# Editing a nanobody against a bacterial ferritin-like protein

The target is a bacterial ferritin-like diiron domain-containing protein, with this sequence: MNTQKVNKILNEIMEYELAGVVRYTHYSLMITGPYRLPIVEFLKEQANESLQHAQQAGEILTGLDGHPSQKIAKIV

The starting nanobody, numbered sequentially like the target, is: EVQLVESGGGVVQPGGSLRLSCVASRIDVSKYALAWYRQTPGNQRDWLATILFYDITFYADSVKGRFTVSRDNAKNTVYLQMNSLRPEDTALYYCRDFSKSYWGQGTLVTVSS

All structures and outcomes here are computed predictions, not laboratory measurements.

Variant 1. Tyr32Arg/Tyr54Arg replaces two binder tyrosines. Tyr32 in CDR1 grazes target Gln56, while Tyr54 in CDR2 hydrogen-bonds to target Glu49 and rests against His53. Predicted binding is stronger, and this becomes the working design. Arg32 still grazes target Gln56, Arg54 only brushes target Glu17, Glu49 and His53, and binder Ser99 gains a hydrogen bond to target Glu59. Added positive charge may suit these glutamates, though neither edit can be credited alone.

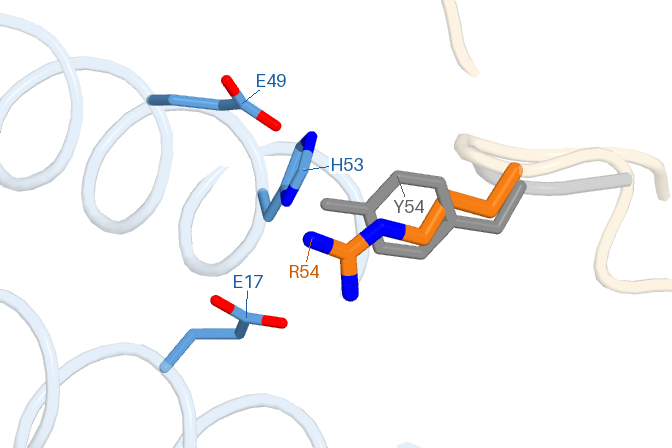
Tyr54Arg is shown with the old side chain in gray, the new one in orange, and target Glu17, Glu49 and His53 in blue. Here and below, any dashes link polar atoms that lie close in one sampled model; the discussion ignores those that don't recur across predictions.

Variant 2. Thr50Arg/Phe98Ile alters CDR2 Thr50, which touches target Ile60, and CDR3 Phe98, which covers target Glu59, Ile60, Gly63 and Leu64. Predicted affinity is far lower, so both edits are dropped. The binder can no longer be placed reliably. A charge beside target Ile60, the loss of a broad aromatic ring, or both could spoil this largely nonpolar patch.

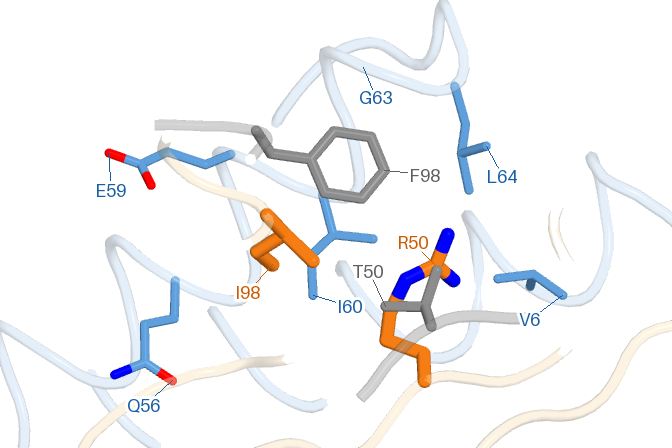
Phe98Ile and Thr50Arg appear with target Val6, Glu59, Ile60, Gly63 and Leu64.

Variant 3. Leu52Phe/Ser99Arg changes CDR2 Leu52, which lies against target Ile60, and CDR3 Ser99, the hydrogen-bond partner of target Glu59. The pair is expected to enhance affinity and enters the working design. Phe52 reaches target Leu10 and Ala57 as well as Ile60, and Arg99 lies along target Glu59 and forms a salt bridge with it. Fuller hydrophobic packing and charge pairing may both contribute.

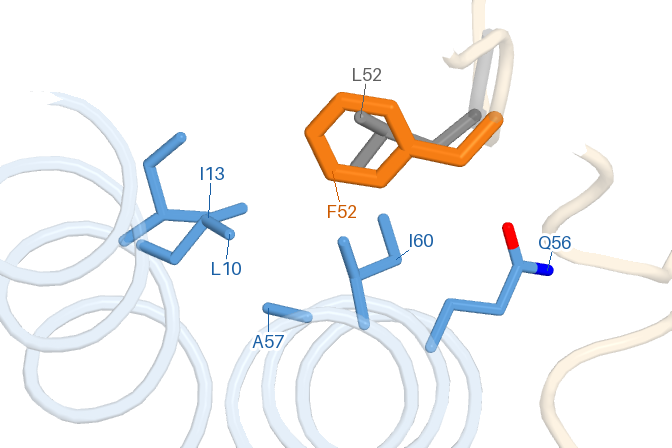
Leu52Phe is drawn among target Leu10, Ile13, Gln56, Ala57 and Ile60.

Variant 4. Phe52Ile/Phe53Gln replaces adjacent CDR2 rings. Phe52 contacts target Leu10, Ala57 and Ile60; Phe53 meets target Ile13, Glu17, His53 and Gln56, and its backbone hydrogen-bonds to Gln56. The variant is expected to be a much weaker binder and is set aside. Its new contacts are uncertain, but removing both rings probably leaves the target's helical surface poorly covered.

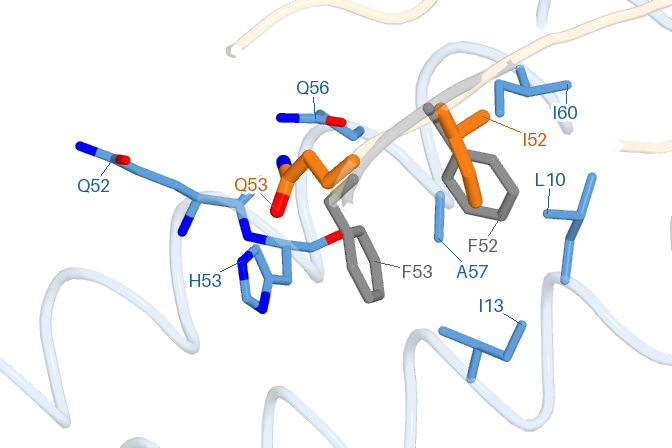
Phe52Ile and Phe53Gln are overlaid on the working design's pose near target Leu10, Ile13, His53, Gln56 and Ile60.

Variant 5. Lys31Gln/Ala33Ser/Phe53Asn/Arg96Leu spans all three binder loops. The Lys31 backbone bonds to target Gln56, Ala33 touches target Ile60, Phe53 sits against target Ile13 and His53, and Arg96 hydrogen-bonds to the backbone of target Gly63. These edits are predicted to destabilize the complex greatly, and none is kept. No dependable binding arrangement emerges. Losing the Phe53 ring is a plausible cause, as is losing the Arg96 hydrogen bond, which a leucine side chain cannot make.

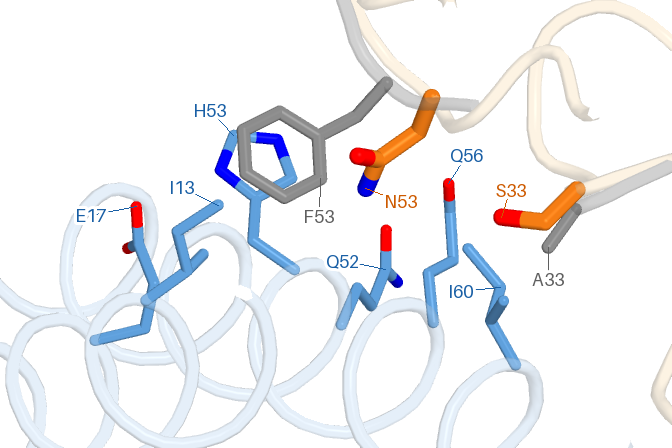
Phe53Asn and Ala33Ser are superimposed on the working design's pose with target Ile13, His53, Gln56 and Ile60.

Variant 6. Leu34Met/Ser101Asn edits a CDR1 and a CDR3 residue, neither in steady contact with the target. Predicted binding is much weaker, leaving the working design unchanged. The binder's placement becomes uncertain, and direct contacts do not explain why. Position 34 usually points into a nanobody's core, so methionine might disturb the support for CDR1.

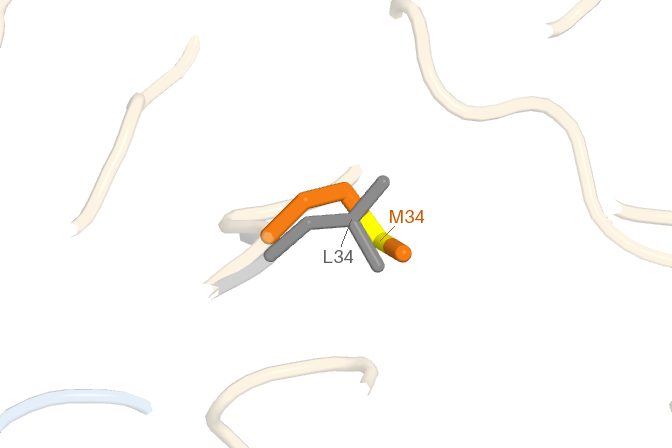
Leu34Met is overlaid on the working design's pose, with no target residue near enough to draw.

Variant 7. Lys31Thr/Phe58Ile changes Lys31, whose backbone bonds to target Gln56, and CDR2 Phe58, which lies across target Met1, Val6, Ile9 and Leu10. The edits are expected to reduce affinity sharply and are discarded. The new contacts cannot be read with confidence. A backbone bond need not depend on the side chain, so the likelier cause is that branched isoleucine fits the hydrophobic patch less well than a flat ring.

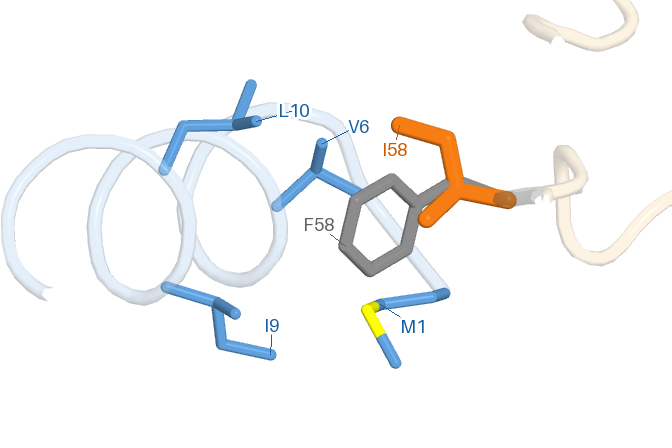
Phe58Ile is placed on the working design's pose beside target Met1, Val6, Ile9 and Leu10.

Variant 8. Arg32Leu/Ala33Leu puts leucines into CDR1, where Arg32 skims target Gln56 and Ala33 touches target Ile60. Predicted affinity is much lower, and the working design stands. No clear bound structure results. Leucine may be too bulky for the space that alanine's methyl group occupies, although the lost charge at position 32 could also matter.

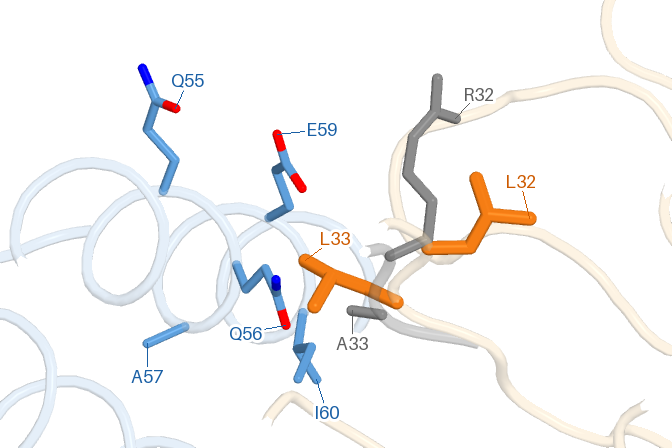
Ala33Leu and Arg32Leu are overlaid on the working design's pose near target Gln55, Gln56, Glu59 and Ile60.

Variant 9. Arg32Gln/Phe52Met/Phe58Leu/Arg99Ser replaces the arginines beside target Gln56 and Glu59 and the two rings that share target Leu10. Predicted affinity is about the same, so the working design is retained. Met52 keeps the contacts with target Leu10, Ala57 and Ile60 and adds Ile13, while binder Ala33 gains target Gln56. Leu58 holds only target Val6 and Leu10, and Ser99 lacks the salt bridge. Binder Trp47 also loses target Thr3, and binder Tyr59 and Asp61 lose their hydrogen bonds to target Met1. Gains around the flexible methionine may offset these losses.

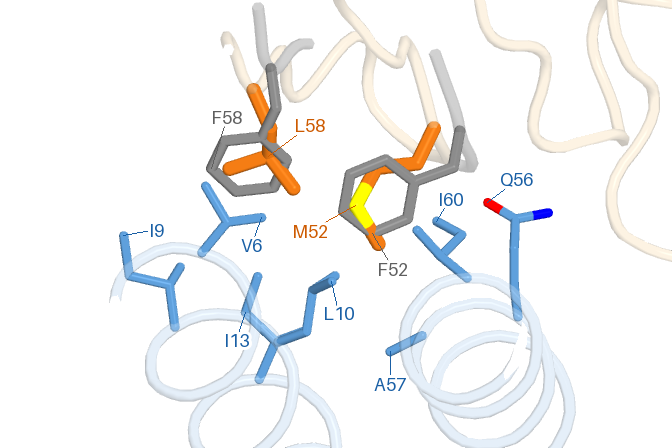
Phe52Met and Phe58Leu appear with target Val6, Leu10, Ile13, Ala57 and Ile60.

Variant 10. Arg32Asn/Arg54Tyr/Thr57Lys/Phe58Leu involves Arg32, lightly touching target Gln56; Arg54, brushing target Glu49 and His53; Thr57, with no lasting contact; and Phe58, on the patch around target Val6. This combination is predicted to destabilize the complex severely and is not adopted. It yields no trustworthy contacts. Since variant 9 tolerates Leu58, the cause may be the other edits, or a smaller residue at 58 without Met52 to compensate.

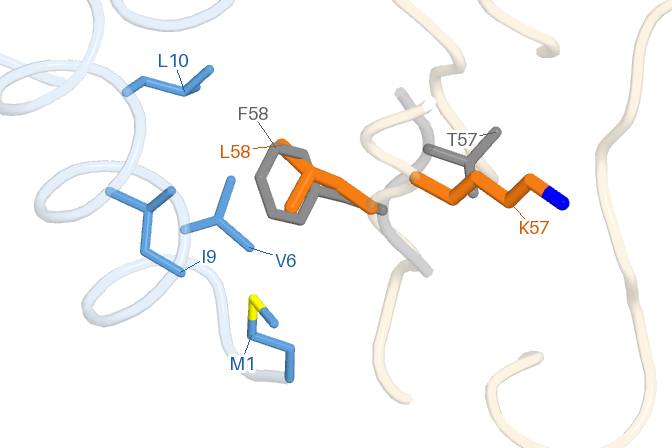
Phe58Leu and Thr57Lys are shown with target Met1, Val6, Ile9 and Leu10.

Variant 11. Phe52Lys/Tyr59Leu/Phe98Tyr/Arg99Tyr changes both binder rings on target Ile60, along with Tyr59, whose backbone bonds to that of target Met1, and Arg99, paired with target Glu59. The result is expected to be a far weaker binder and is rejected. Its position on the target is unresolved. Burying a lysine charge among target Leu10, Ala57 and Ile60 is probably costly, though the four effects cannot be separated.

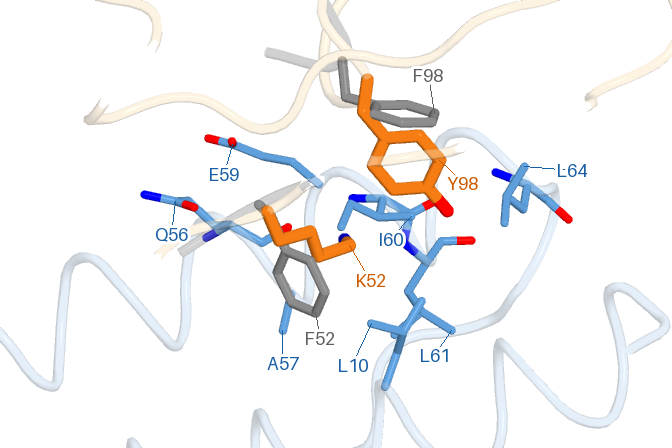
Phe98Tyr and Phe52Lys are superimposed on the working design's pose among target Leu10, Ala57, Glu59, Ile60 and Leu64.

Variant 12. Lys31Glu/Arg32Leu/Phe53Val/Arg99Tyr replaces three binder residues that meet target Gln56, plus the salt-bridge partner of target Glu59. Predicted binding is far weaker, and nothing is carried forward. No reliable interface is found. Valine offers much less surface than Phe53, and removing three positive charges while adding a negative one probably suits the target's glutamates poorly.

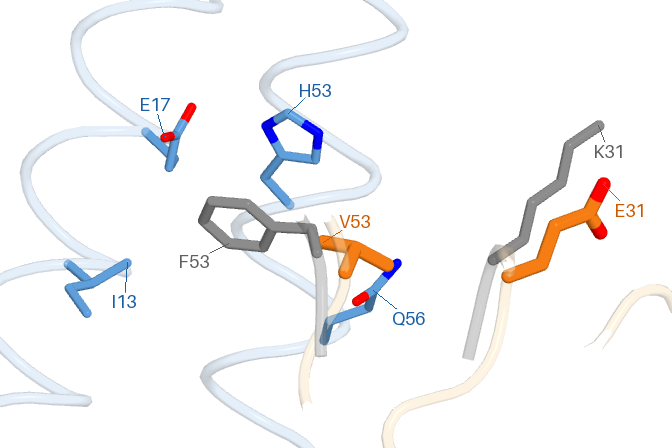
Phe53Val and Lys31Glu are placed on the working design's pose with target Ile13, Glu17, His53 and Gln56.

Variant 13. Tyr59Pro/Lys100Asp alters CDR2 Tyr59, bonded backbone to backbone with target Met1, and CDR3 Lys100, which has no persistent target contact. The pair is expected to reduce affinity greatly and is dropped. Without a credible bound structure, contacts offer no explanation. One possibility is that reversing the charge next to binder Arg99 disturbs CDR3 or its attraction to target Glu59.

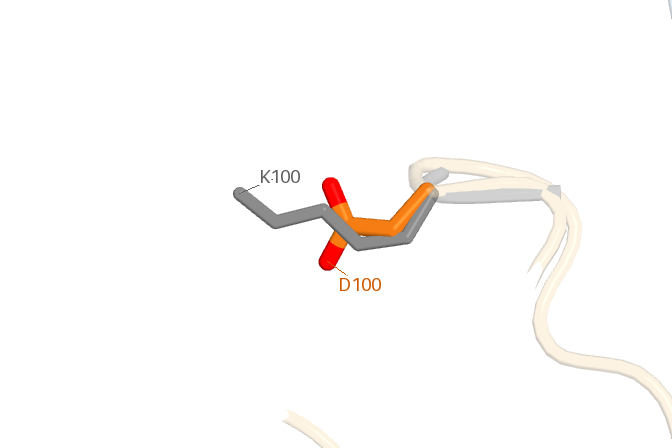
Lys100Asp is overlaid on the working design's pose, where no target residue lies close enough to show.

Variant 14. Asp28Pro/Phe58Ile changes CDR1 Asp28, which makes no steady contact, and Phe58, which spans target Met1, Val6, Ile9 and Leu10. Predicted affinity is far lower, so the working design stays. The binder again has no well-defined placement. The edit shared with variant 7 strengthens the suspicion against Ile58, although proline could independently distort CDR1.

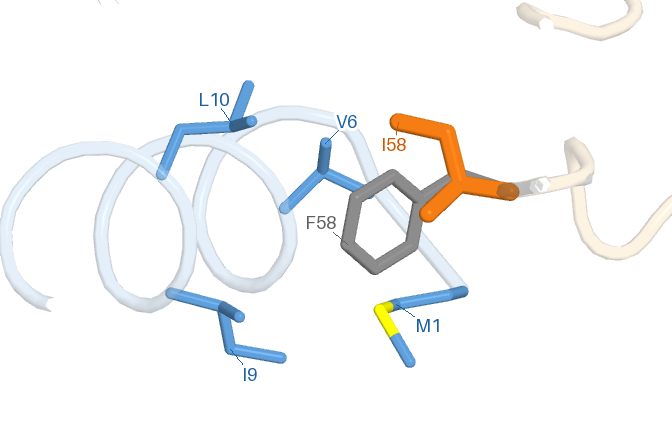
Phe58Ile is superimposed on the working design's pose next to target Met1, Val6, Ile9 and Leu10.

Variant 15. Arg54Phe/Phe58Ser/Tyr59Leu/Arg96Lys edits Arg54, near target Glu49 and His53; Phe58 and Tyr59, both meeting target Met1; and Arg96, bonded to target Gly63. The set is predicted to destabilize the complex greatly and is left behind. Its contacts are undetermined. Small, polar serine probably leaves target Val6, Ile9 and Leu10 uncovered, and lysine may not reproduce arginine's hydrogen bond.

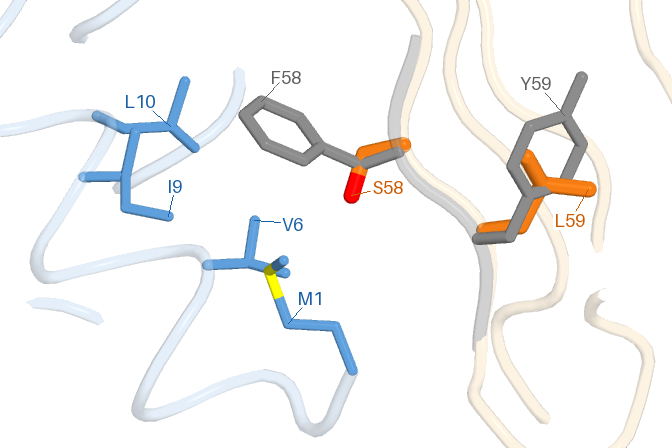
Phe58Ser and Tyr59Leu are placed on the working design's pose by target Met1, Val6, Ile9 and Leu10.

Variant 16. Phe52Arg/Arg99Lys replaces the ring against target Leu10, Ala57 and Ile60 and the arginine paired with target Glu59. This variant is expected to be a much weaker binder and is not kept. No convincing complex is obtained. Lysine could in principle still pair with glutamate, so a charge in the nonpolar site at position 52 is the likelier cause, echoing variant 11.

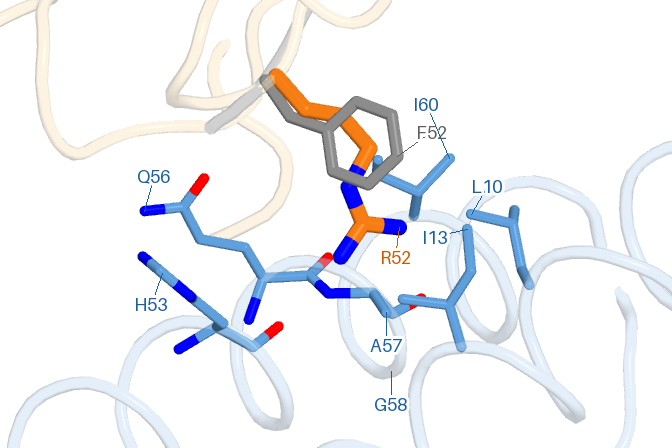
Phe52Arg is overlaid on the working design's pose among target Leu10, Ile13, Gln56, Ala57 and Ile60.

Variant 17. Lys31Thr/Phe52Met/Tyr59Pro/Ser101Asn revisits four edits. Lys31 and Tyr59 bond through their backbones to target Gln56 and Met1 respectively, Phe52 contacts target Leu10, Ala57 and Ile60, and Ser101 has no steady partner. Predicted binding is stronger, and all four join the working design. Thr31 and Pro59 preserve the backbone bonds, Met52 adds target Gln56 to the ring's contacts, and Asn101 remains unengaged. Binder Asp61 gains a backbone-to-backbone bond with target Met1. Methionine may mold to its site while proline steadies the segment leading to Asp61, but no edit is isolated. The tolerance of Thr31, Pro59 and Asn101 here suggests that their earlier companions, Phe58Ile, Lys100Asp and Leu34Met, caused those losses, though context may matter.

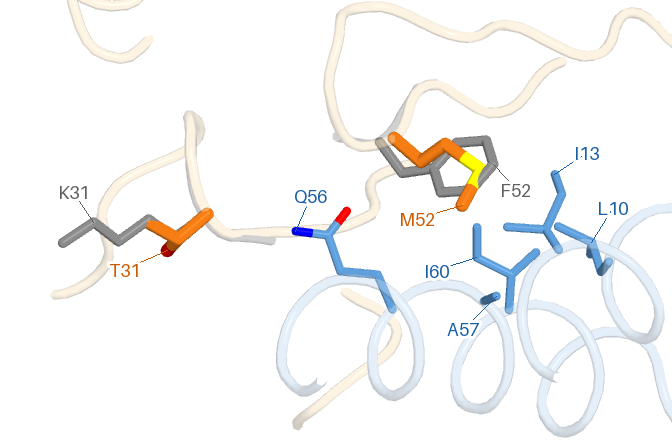
Phe52Met and Lys31Thr appear with target Leu10, Ile13, Gln56, Ala57 and Ile60.

Variant 17 is the best design overall, with far higher predicted affinity than the starting nanobody. It builds on variants 1 and 3 and carries Lys31Thr/Tyr32Arg/Leu52Met/Tyr54Arg/Tyr59Pro/Ser99Arg/Ser101Asn.

Its sequence is: EVQLVESGGGVVQPGGSLRLSCVASRIDVSTRALAWYRQTPGNQRDWLATIMFRDITFPADSVKGRFTVSRDNAKNTVYLQMNSLRPEDTALYYCRDFRKNYWGQGTLVTVSS

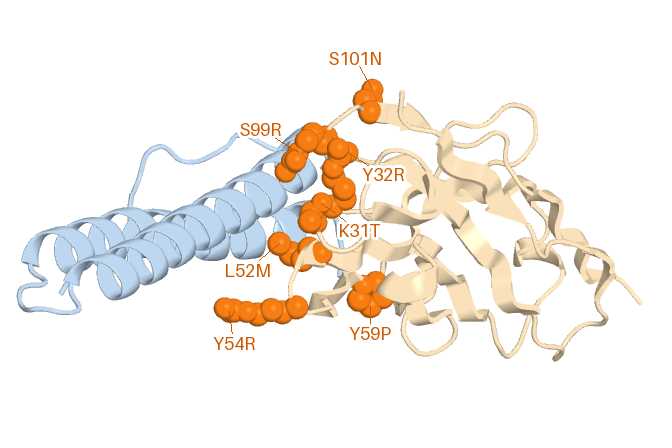
The whole final complex shows the target in pale blue, the binder in pale orange, and side chains that differ from the start as orange spheres.

For this target, the predictions favor broad nonpolar coverage of its helices. Binder position 52 suits methionine or phenylalanine against target Leu10, Ala57 and Ile60. Phenylalanine is favored at binder 53, facing target Ile13 and His53; at binder 58, facing target Val6, Ile9 and Leu10, where leucine is tolerated in one combination; and at binder 98, facing target Ile60 and Leu64. The unedited framework Trp47 covers target Thr3, Val6 and Leu64, while the binder's small Ala33 and Thr50 fit beside target Ile60.

Around this core, the predictions favor arginines at binder 96 and 99, for the target's Gly63 backbone and Glu59 side chain, and possibly positive charge at binder 32 and 54. Backbone hydrogen bonds link binder 31 and 53 to target Gln56, and binder 59 and 61 to target Met1; those at 31 and 59 can survive a change of side chain. Because every variant combines edits, the cautions are inferences: avoid charge at binder 50 or 52, bulk at 33, loss of the rings at 53 and 98, isoleucine or serine at 58, and acidic residues at 31 or 100, and do not assume that a position without target contacts, such as 34, is free to change.